# Reading an antibody interface with a MerR family regulator

A glutamate on a loop between helices marks this site on a MerR family transcriptional regulator from Rhodocyclales. In the starting antibody Fv, the heavy chain meets that loop and the helices flanking it, while the light chain rests against a helix further along the sequence. Every structure here, and every verdict on binding, comes from computation rather than measurement.

Target sequence: MTSLPTYGFDELCALVELPARTVRYYIQMGLVDRPDGLNRGAKYTTRHVEQLLSIVKWQGAGLSLERIRELLYGNVETVPPKRQVPGSIEVWSRLLVASGIELNVEAGASGLSPEELRTFFTKVLGAYQEAKNIKGEGSGDE

Starting Fv: VH: QVQLVQSGAEVKKPGSSVKVSCKASGYTFDKHSVNWVRQAPGQGLEWMGRVIPKNSHTDYAEKFKKRVTITADKSTSTAYMELSSLRSEDTAVYYCARLNVEIRGFEYWGQGTLVTVSS VL: EIVLTQSPDFQSVTPKEKVTITCSANSAIYWLYWYQQKPDQSPKLWVHGTSNLVSGVPSRFSGSGSGTDFTLTINSLEAEDAATYYCHHGLGGRNTFGGGTKVEIK

Structure prediction before any mutation:
Amino acid sequence: MTSLPTYGFDELCALVELPARTVRYYIQMGLVDRPDGLNRGAKYTTRHVEQLLSIVKWQGAGLSLERIRELLYGNVETVPPKRQVPGSIEVWSRLLVASGIELNVEAGASGLSPEELRTFFTKVLGAYQEAKNIKGEGSGDE
Amino acid sequence: QVQLVQSGAEVKKPGSSVKVSCKASGYTFDKHSVNWVRQAPGQGLEWMGRVIPKNSHTDYAEKFKKRVTITADKSTSTAYMELSSLRSEDTAVYYCARLNVEIRGFEYWGQGTLVTVSS
Amino acid sequence: EIVLTQSPDFQSVTPKEKVTITCSANSAIYWLYWYQQKPDQSPKLWVHGTSNLVSGVPSRFSGSGSGTDFTLTINSLEAEDAATYYCHHGLGGRNTFGGGTKVEIK
Repeated sequence: MTSLPTYGFDELCALVELPARTVRYYIQMGLVDRPDGLNRGAKYTTRHVEQLLSIVKWQGAGLSLERIRELLYGNVETVPPKRQVPGSIEVWSRLLVASGIELNVEAGASGLSPEELRTFFTKVLGAYQEAKNIKGEGSGDE
Repeated sequence: QVQLVQSGAEVKKPGSSVKVSCKASGYTFDKHSVNWVRQAPGQGLEWMGRVIPKNSHTDYAEKFKKRVTITADKSTSTAYMELSSLRSEDTAVYYCARLNVEIRGFEYWGQGTLVTVSS
Repeated sequence: EIVLTQSPDFQSVTPKEKVTITCSANSAIYWLYWYQQKPDQSPKLWVHGTSNLVSGVPSRFSGSGSGTDFTLTINSLEAEDAATYYCHHGLGGRNTFGGGTKVEIK
């Protein structure tokens, strides 16, 4: 339903309200995921925005960059990934393919860039239509 | 020198719309959001929203998001705030403002535009 | 959503006396801004990062606080300090202002 927004570097800096040099520094330090693409073609997503805003918040709270890295990328004992606990926030892309059929992709964990995800969803919709036009062996429509 | 110069005062009737302009100079317009803040007579400051000129991304305060449209024209380095369905309580001075990204406070302000809504 | 509550709404203070303005947040925040506004003027950024004075701000001003409670102090009020002061917090395009505190010379 909604497209996955992507941002250029200058747009990212304006969104998070940080100087360009500071954003580059955080990326170089490994506190922020690397973008898809190179140089002027680099593309950033809402995950990059969330990482940067978290860094700003935690630095404001007095945490060191090392501690912040642990909070963002820490070991399993400190920051359990993919746990569904009350109060956790996860970001998922949901494609409604048809009644009773949906595809859910966790943003950031899929290994897909926003552009690749969009292409993938388009192909999934196409595959569904092709399958729907071919009579099934079971004749158990419905 | 960063400067934000706003359009002149306006008098409007209830139910109409107003569009205030903010001409920016002294910096790279595309790289910074333009924020809008209003102040009713004798009242405090209210943040209304922002636009990022490069991609037209907007964020609106919940109070205003059904009636405000904030836009930017990159070719003229001008941001606009349009408020529709005006009511008397919309009488206020409207400011555009820009952050200093080093400290993330609103360091740069336009001179303000008085919008008076009366029948 | 963060809500900032300033107190008092108004103070009339004898010259050279201390002025204390408070700003309380409805949940913990880690930095705060203060603005000074005089009649018929745009607000001026006065304090950033809770306690850092903007260049040109007199040293009689100080900002402090953490968590939910923040303070702007003028340790010896001068006539030119008569103004309205606003607190502000913002993160990622979400911004909120306190209701303001008007300071007058008695």

Antibody residues are marked heavy or light and numbered sequentially along each chain. Each mutant is built from the parent, the best design so far, and compared with it.

## Heavy CDR3 and the light-chain loops

What does heavy E102->D do?

Prediction: The mutant ranks lower. The CDR3 glutamate forms a salt bridge with target R21 and lies against target P19. Aspartate, one carbon shorter, keeps the bridge but loses the proline, and light Y30 slips off target G60. Reach appears to matter as well as charge.

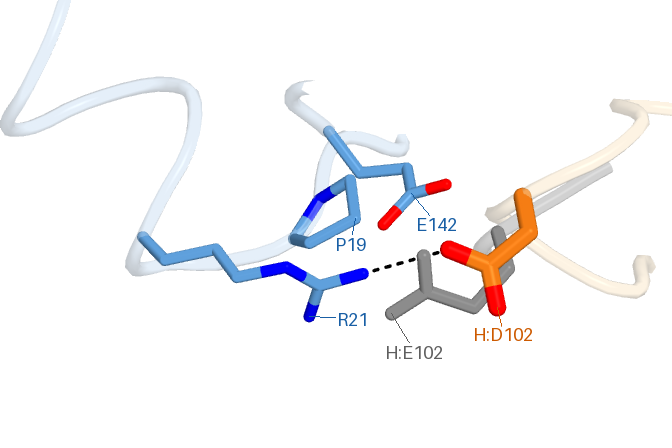
Heavy E102->D near target P19 and R21, with the old side chain gray, the new one orange and target residues blue. Only one of the repeated predictions is pictured each time, with dashes for its possible hydrogen bonds; the text counts only contacts that most of the models share.

How does heavy E102->S / light W31->Y / light G92->Y fare?

Prediction: It ranks far worse, with no reliable placement on the target. Serine cannot keep the salt bridge to target R21, tyrosine shrinks the ring covering target V56, K57 and G60, and light 92 gains bulk near target L15, E17 and L53. Any of these could be responsible.

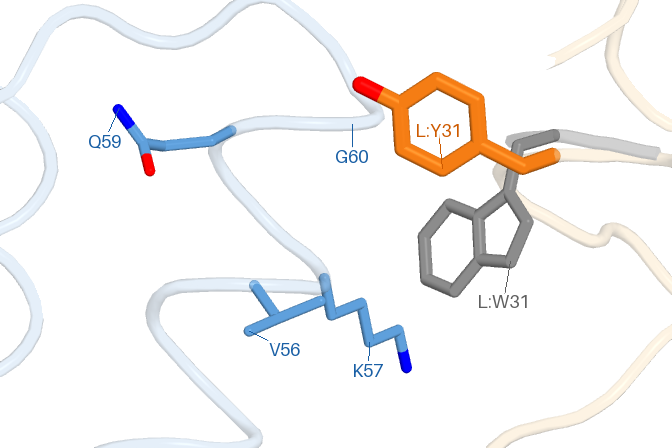
Light W31->Y overlaid on the parent's pose, beside target V56, K57 and G60.

What follows from light Y30->L?

Prediction: The effect is strongly negative. The CDR1 tyrosine rests on target K57, G60 and A61, whereas the leucine mutant has no dependable pose. A branched side chain may fit this shallow surface less well than a flat ring.

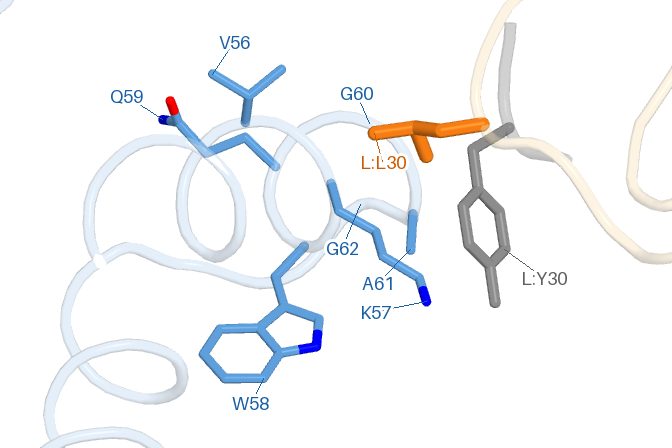
Light Y30->L overlaid on the parent's pose, beside target K57, G60 and A61.

And light G93->N, in CDR3?

Prediction: This is a much poorer predicted binder. Glycine only grazes target E17, yet replacing it leaves the complex uncertain. The loop may need glycine's small size or backbone freedom.

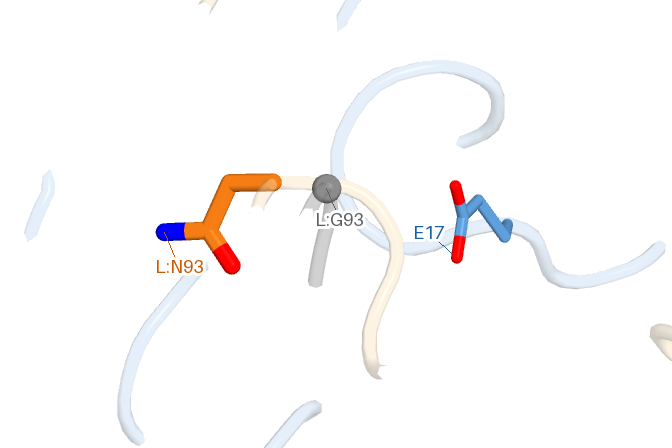
Light G93->N overlaid on the parent's pose, near target E17.

## Heavy CDR2 and the surrounding loops

Where does heavy I52->L / heavy L99->I / light G93->P rank?

Prediction: Far lower. Heavy L52 keeps target A14 and L15 and adds E11, heavy I99 stays on target E17, and light P93 brushes target L53. Heavy K31 gains a salt bridge to target D10 and heavy N55 a hydrogen bond to target E11, while heavy E102 leaves target P19. These contacts do not explain so large a drop.

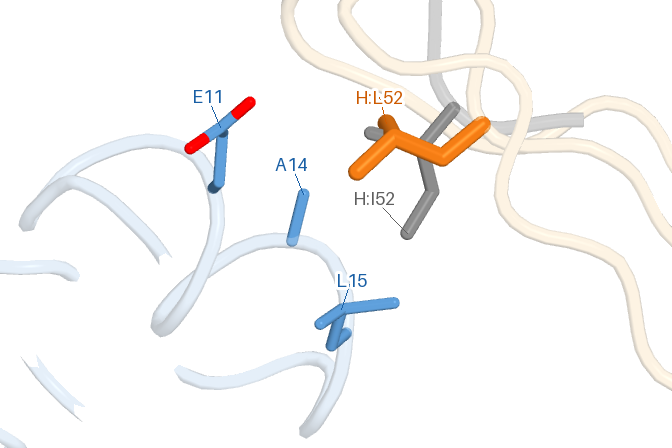
Heavy I52->L beside target E11, A14 and L15.

What about heavy I52->Y alone?

Prediction: The swap is predicted to be very damaging, and no trustworthy pose emerges. Isoleucine sits against target A14 and L15, where a long aromatic side chain probably lacks room.

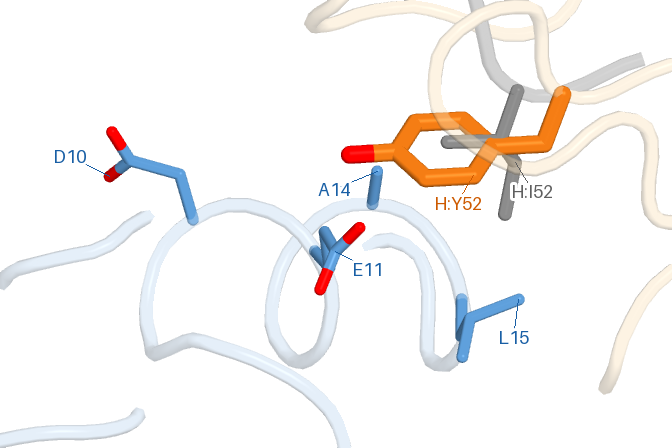
Heavy I52->Y beside target D10, E11, A14 and L15.

How does heavy N35->H / heavy I52->V / light Y30->G compare?

Prediction: It ranks higher and becomes the parent. Heavy H35, in CDR1, hydrogen-bonds to target E17, where asparagine has no lasting contact. Valine retains target A14 and L15, while glycine gives up the tyrosine's packing and only skims target G60 and A61. Heavy N55 also gains a hydrogen bond to target E11, and light L91 reaches target K57. The histidine's bond is a plausible contributor, but no swap is tested separately.

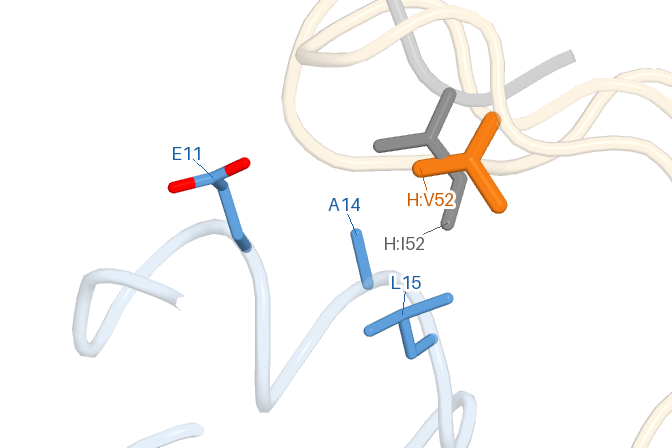
Heavy I52->V beside target E11, A14 and L15.

What happens with heavy R50->T / heavy N55->D / light G92->P?

Prediction: The mutant ranks far worse and cannot be placed with confidence. Threonine removes the arginine that bonds to target E17 and the L15 backbone, aspartate brings negative charge beside target E11, and proline stiffens a loop near target L53. Their effects cannot be separated here.

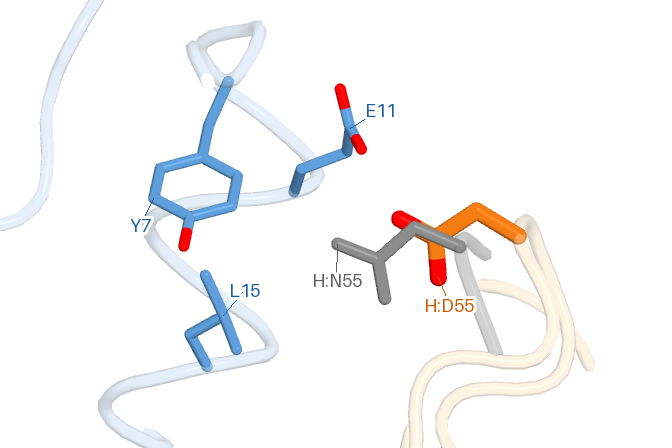
Heavy N55->D overlaid on the parent's pose, near target Y7, E11 and L15.

## The light-chain patch and the rim of the target loop

What is the effect of light L91->H?

Prediction: The predicted effect is negative. This CDR3 leucine spans target L53, V56 and K57, but histidine retains only L53. Heavy R104 gains backbone hydrogen bonds to target V16 and E17 and contact with L18, apparently too little to offset the lost nonpolar packing.

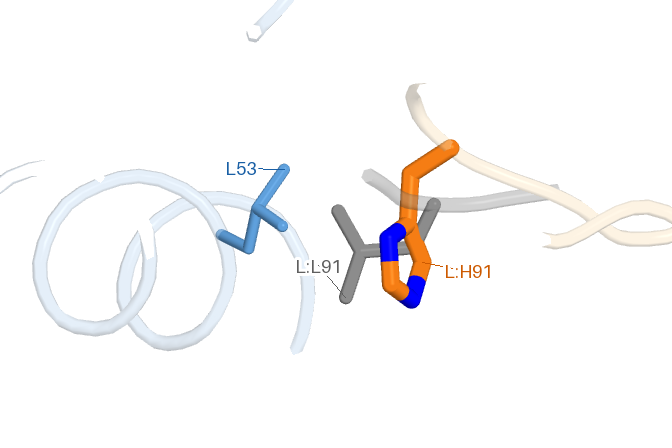
Light L91->H beside target L53, with the parent overlaid on the mutant's pose.

How does heavy S33->N / heavy H57->I / heavy R104->Y turn out?

Prediction: It ranks much lower, and its pose is unresolved. In the parent, heavy H57 leans on target L15, while heavy S33 and R104 lightly flank target E17. Crowding near the target loop or loss of the histidine's fit could each contribute.

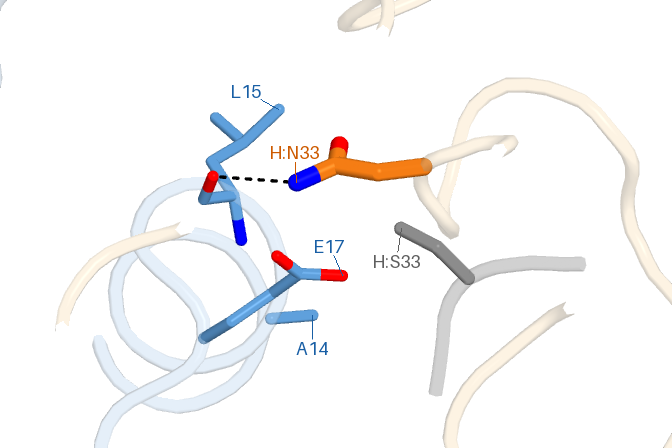
Heavy S33->N near target A14, L15 and E17.

What does light G30->K bring?

Prediction: A poorer predicted binder. Lysine goes beyond glycine's faint contacts, hydrogen-bonding to target Q59 and lying against Q59 and G60. Heavy S33 gains a hydrogen bond to target E17, and heavy R50 one to the target A14 backbone. However, heavy R50 loses its salt bridge and heavy V52 leaves target A14 and L15. A gain at the edge seems to cost more at the centre.

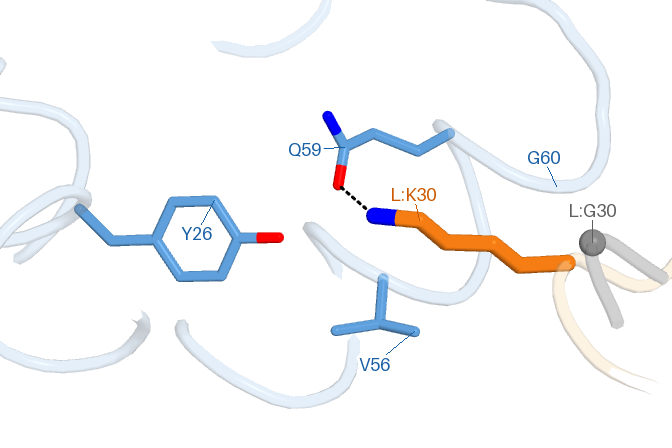
Light G30->K near target Q59 and G60, with the parent overlaid on the mutant's pose.

## Heavy CDR2 and the target's glutamates

Where does heavy R50->Y land?

Prediction: It ranks far below the parent, without a credible pose. Arginine pairs with target E17 and hydrogen-bonds to the target L15 backbone. Neutral, rigid tyrosine cannot supply that charge pairing, which likely explains the fall.

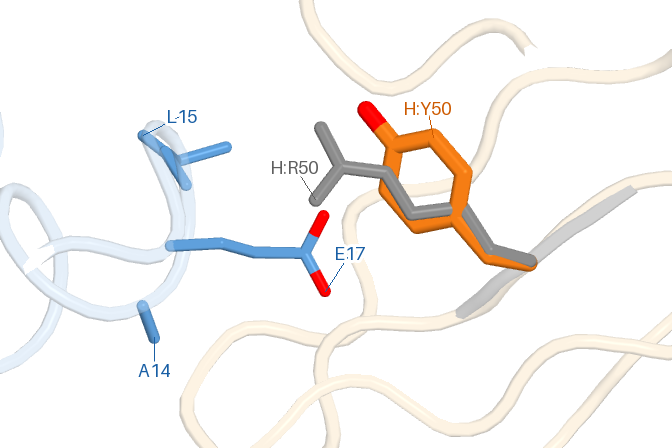
Heavy R50->Y overlaid on the parent's pose, near target A14, L15 and E17.

What does heavy N55->D do on its own?

Prediction: It is predicted to be severely damaging, leaving the docking uncertain. Asparagine touches target E11 and can donate a hydrogen bond to it. Aspartate has almost the same shape but lacks that donor, and probably repels the glutamate.

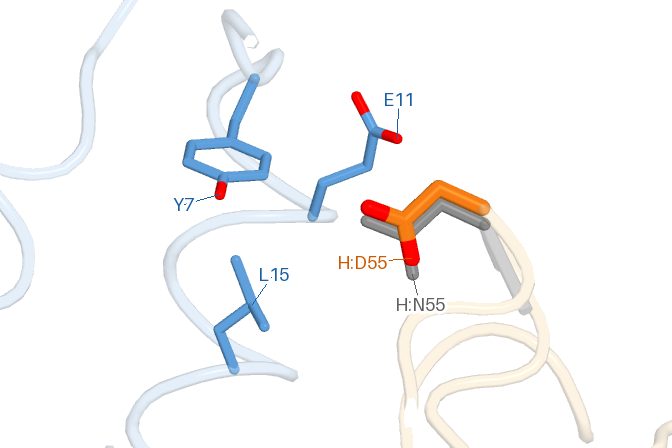
Heavy N55->D near target Y7, E11 and L15.

## Light CDR1 and the heavy-chain centre

How does light W31->D fare?

Prediction: The swap is predicted to be advantageous, and the mutant becomes the parent. Tryptophan covers target V56, K57 and G60, while aspartate touches only G60. Light L91 loses target K57, but light G30 gains a backbone-to-backbone hydrogen bond with target A61, and heavy R104 settles on target V56. Removing bulk may let the loop sit closer. No salt bridge to target K57 appears.

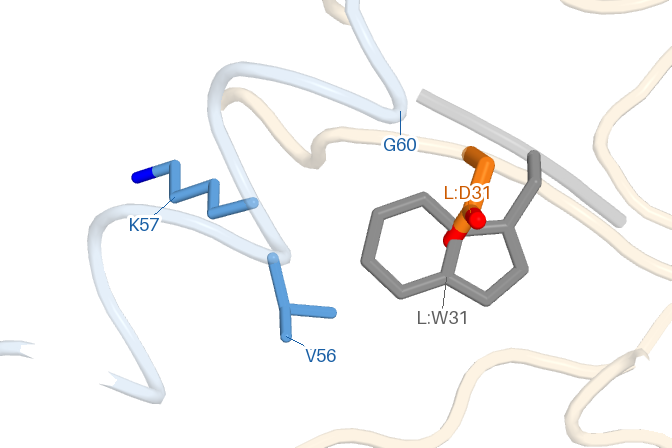
Light W31->D beside target V56, K57 and G60.

What comes of heavy S33->R / heavy L99->F / light G30->I?

Prediction: The mutant ranks far worse, with no convincing arrangement on the target. All three side chains grow, two beside target E17 and one where the light backbone bonds to target A61. Crowding is a reasonable guess, though no single swap can be blamed.

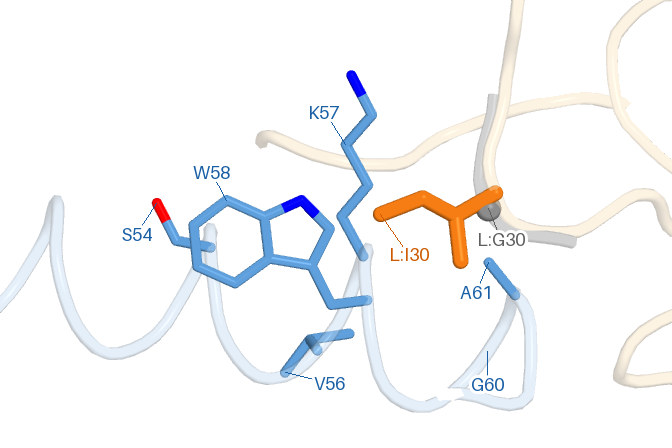
Light G30->I overlaid on the parent's pose, near target K57, G60 and A61.

## The whole interface

The best design carries heavy N35->H / heavy I52->V / light Y30->G / light W31->D. It ranks far higher than the start, and its interface is predicted with confidence.

Final Fv: VH: QVQLVQSGAEVKKPGSSVKVSCKASGYTFDKHSVHWVRQAPGQGLEWMGRVVPKNSHTDYAEKFKKRVTITADKSTSTAYMELSSLRSEDTAVYYCARLNVEIRGFEYWGQGTLVTVSS VL: EIVLTQSPDFQSVTPKEKVTITCSANSAIGDLYWYQQKPDQSPKLWVHGTSNLVSGVPSRFSGSGSGTDFTLTINSLEAEDAATYYCHHGLGGRNTFGGGTKVEIK

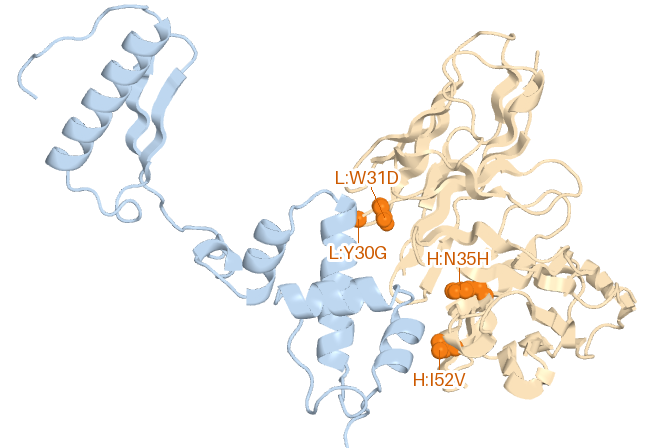
The final complex, with the target pale blue, the binder pale orange and side chains that differ from the start as orange spheres.

The predictions favor a binder built around target E17, with a positive arginine at heavy 50, a hydrogen-bonding histidine at heavy 35, and nonpolar heavy L99 and V101 alongside. On one flank, they favor a compact aliphatic residue at heavy 52 against target A14 and L15, and a neutral hydrogen-bond donor at heavy 55 facing target E11. On the other, glutamate at heavy 102 is long enough to meet both target P19 and R21.

In the light chain, they favor leucine at 91 against target L53 and V56, glycine at 93, and small residues at 30 and 31 beside target G60 and A61. They disfavor negative charge at heavy 55, tyrosine at heavy 50 or 52, and new edge contacts that come at the expense of the central salt bridge.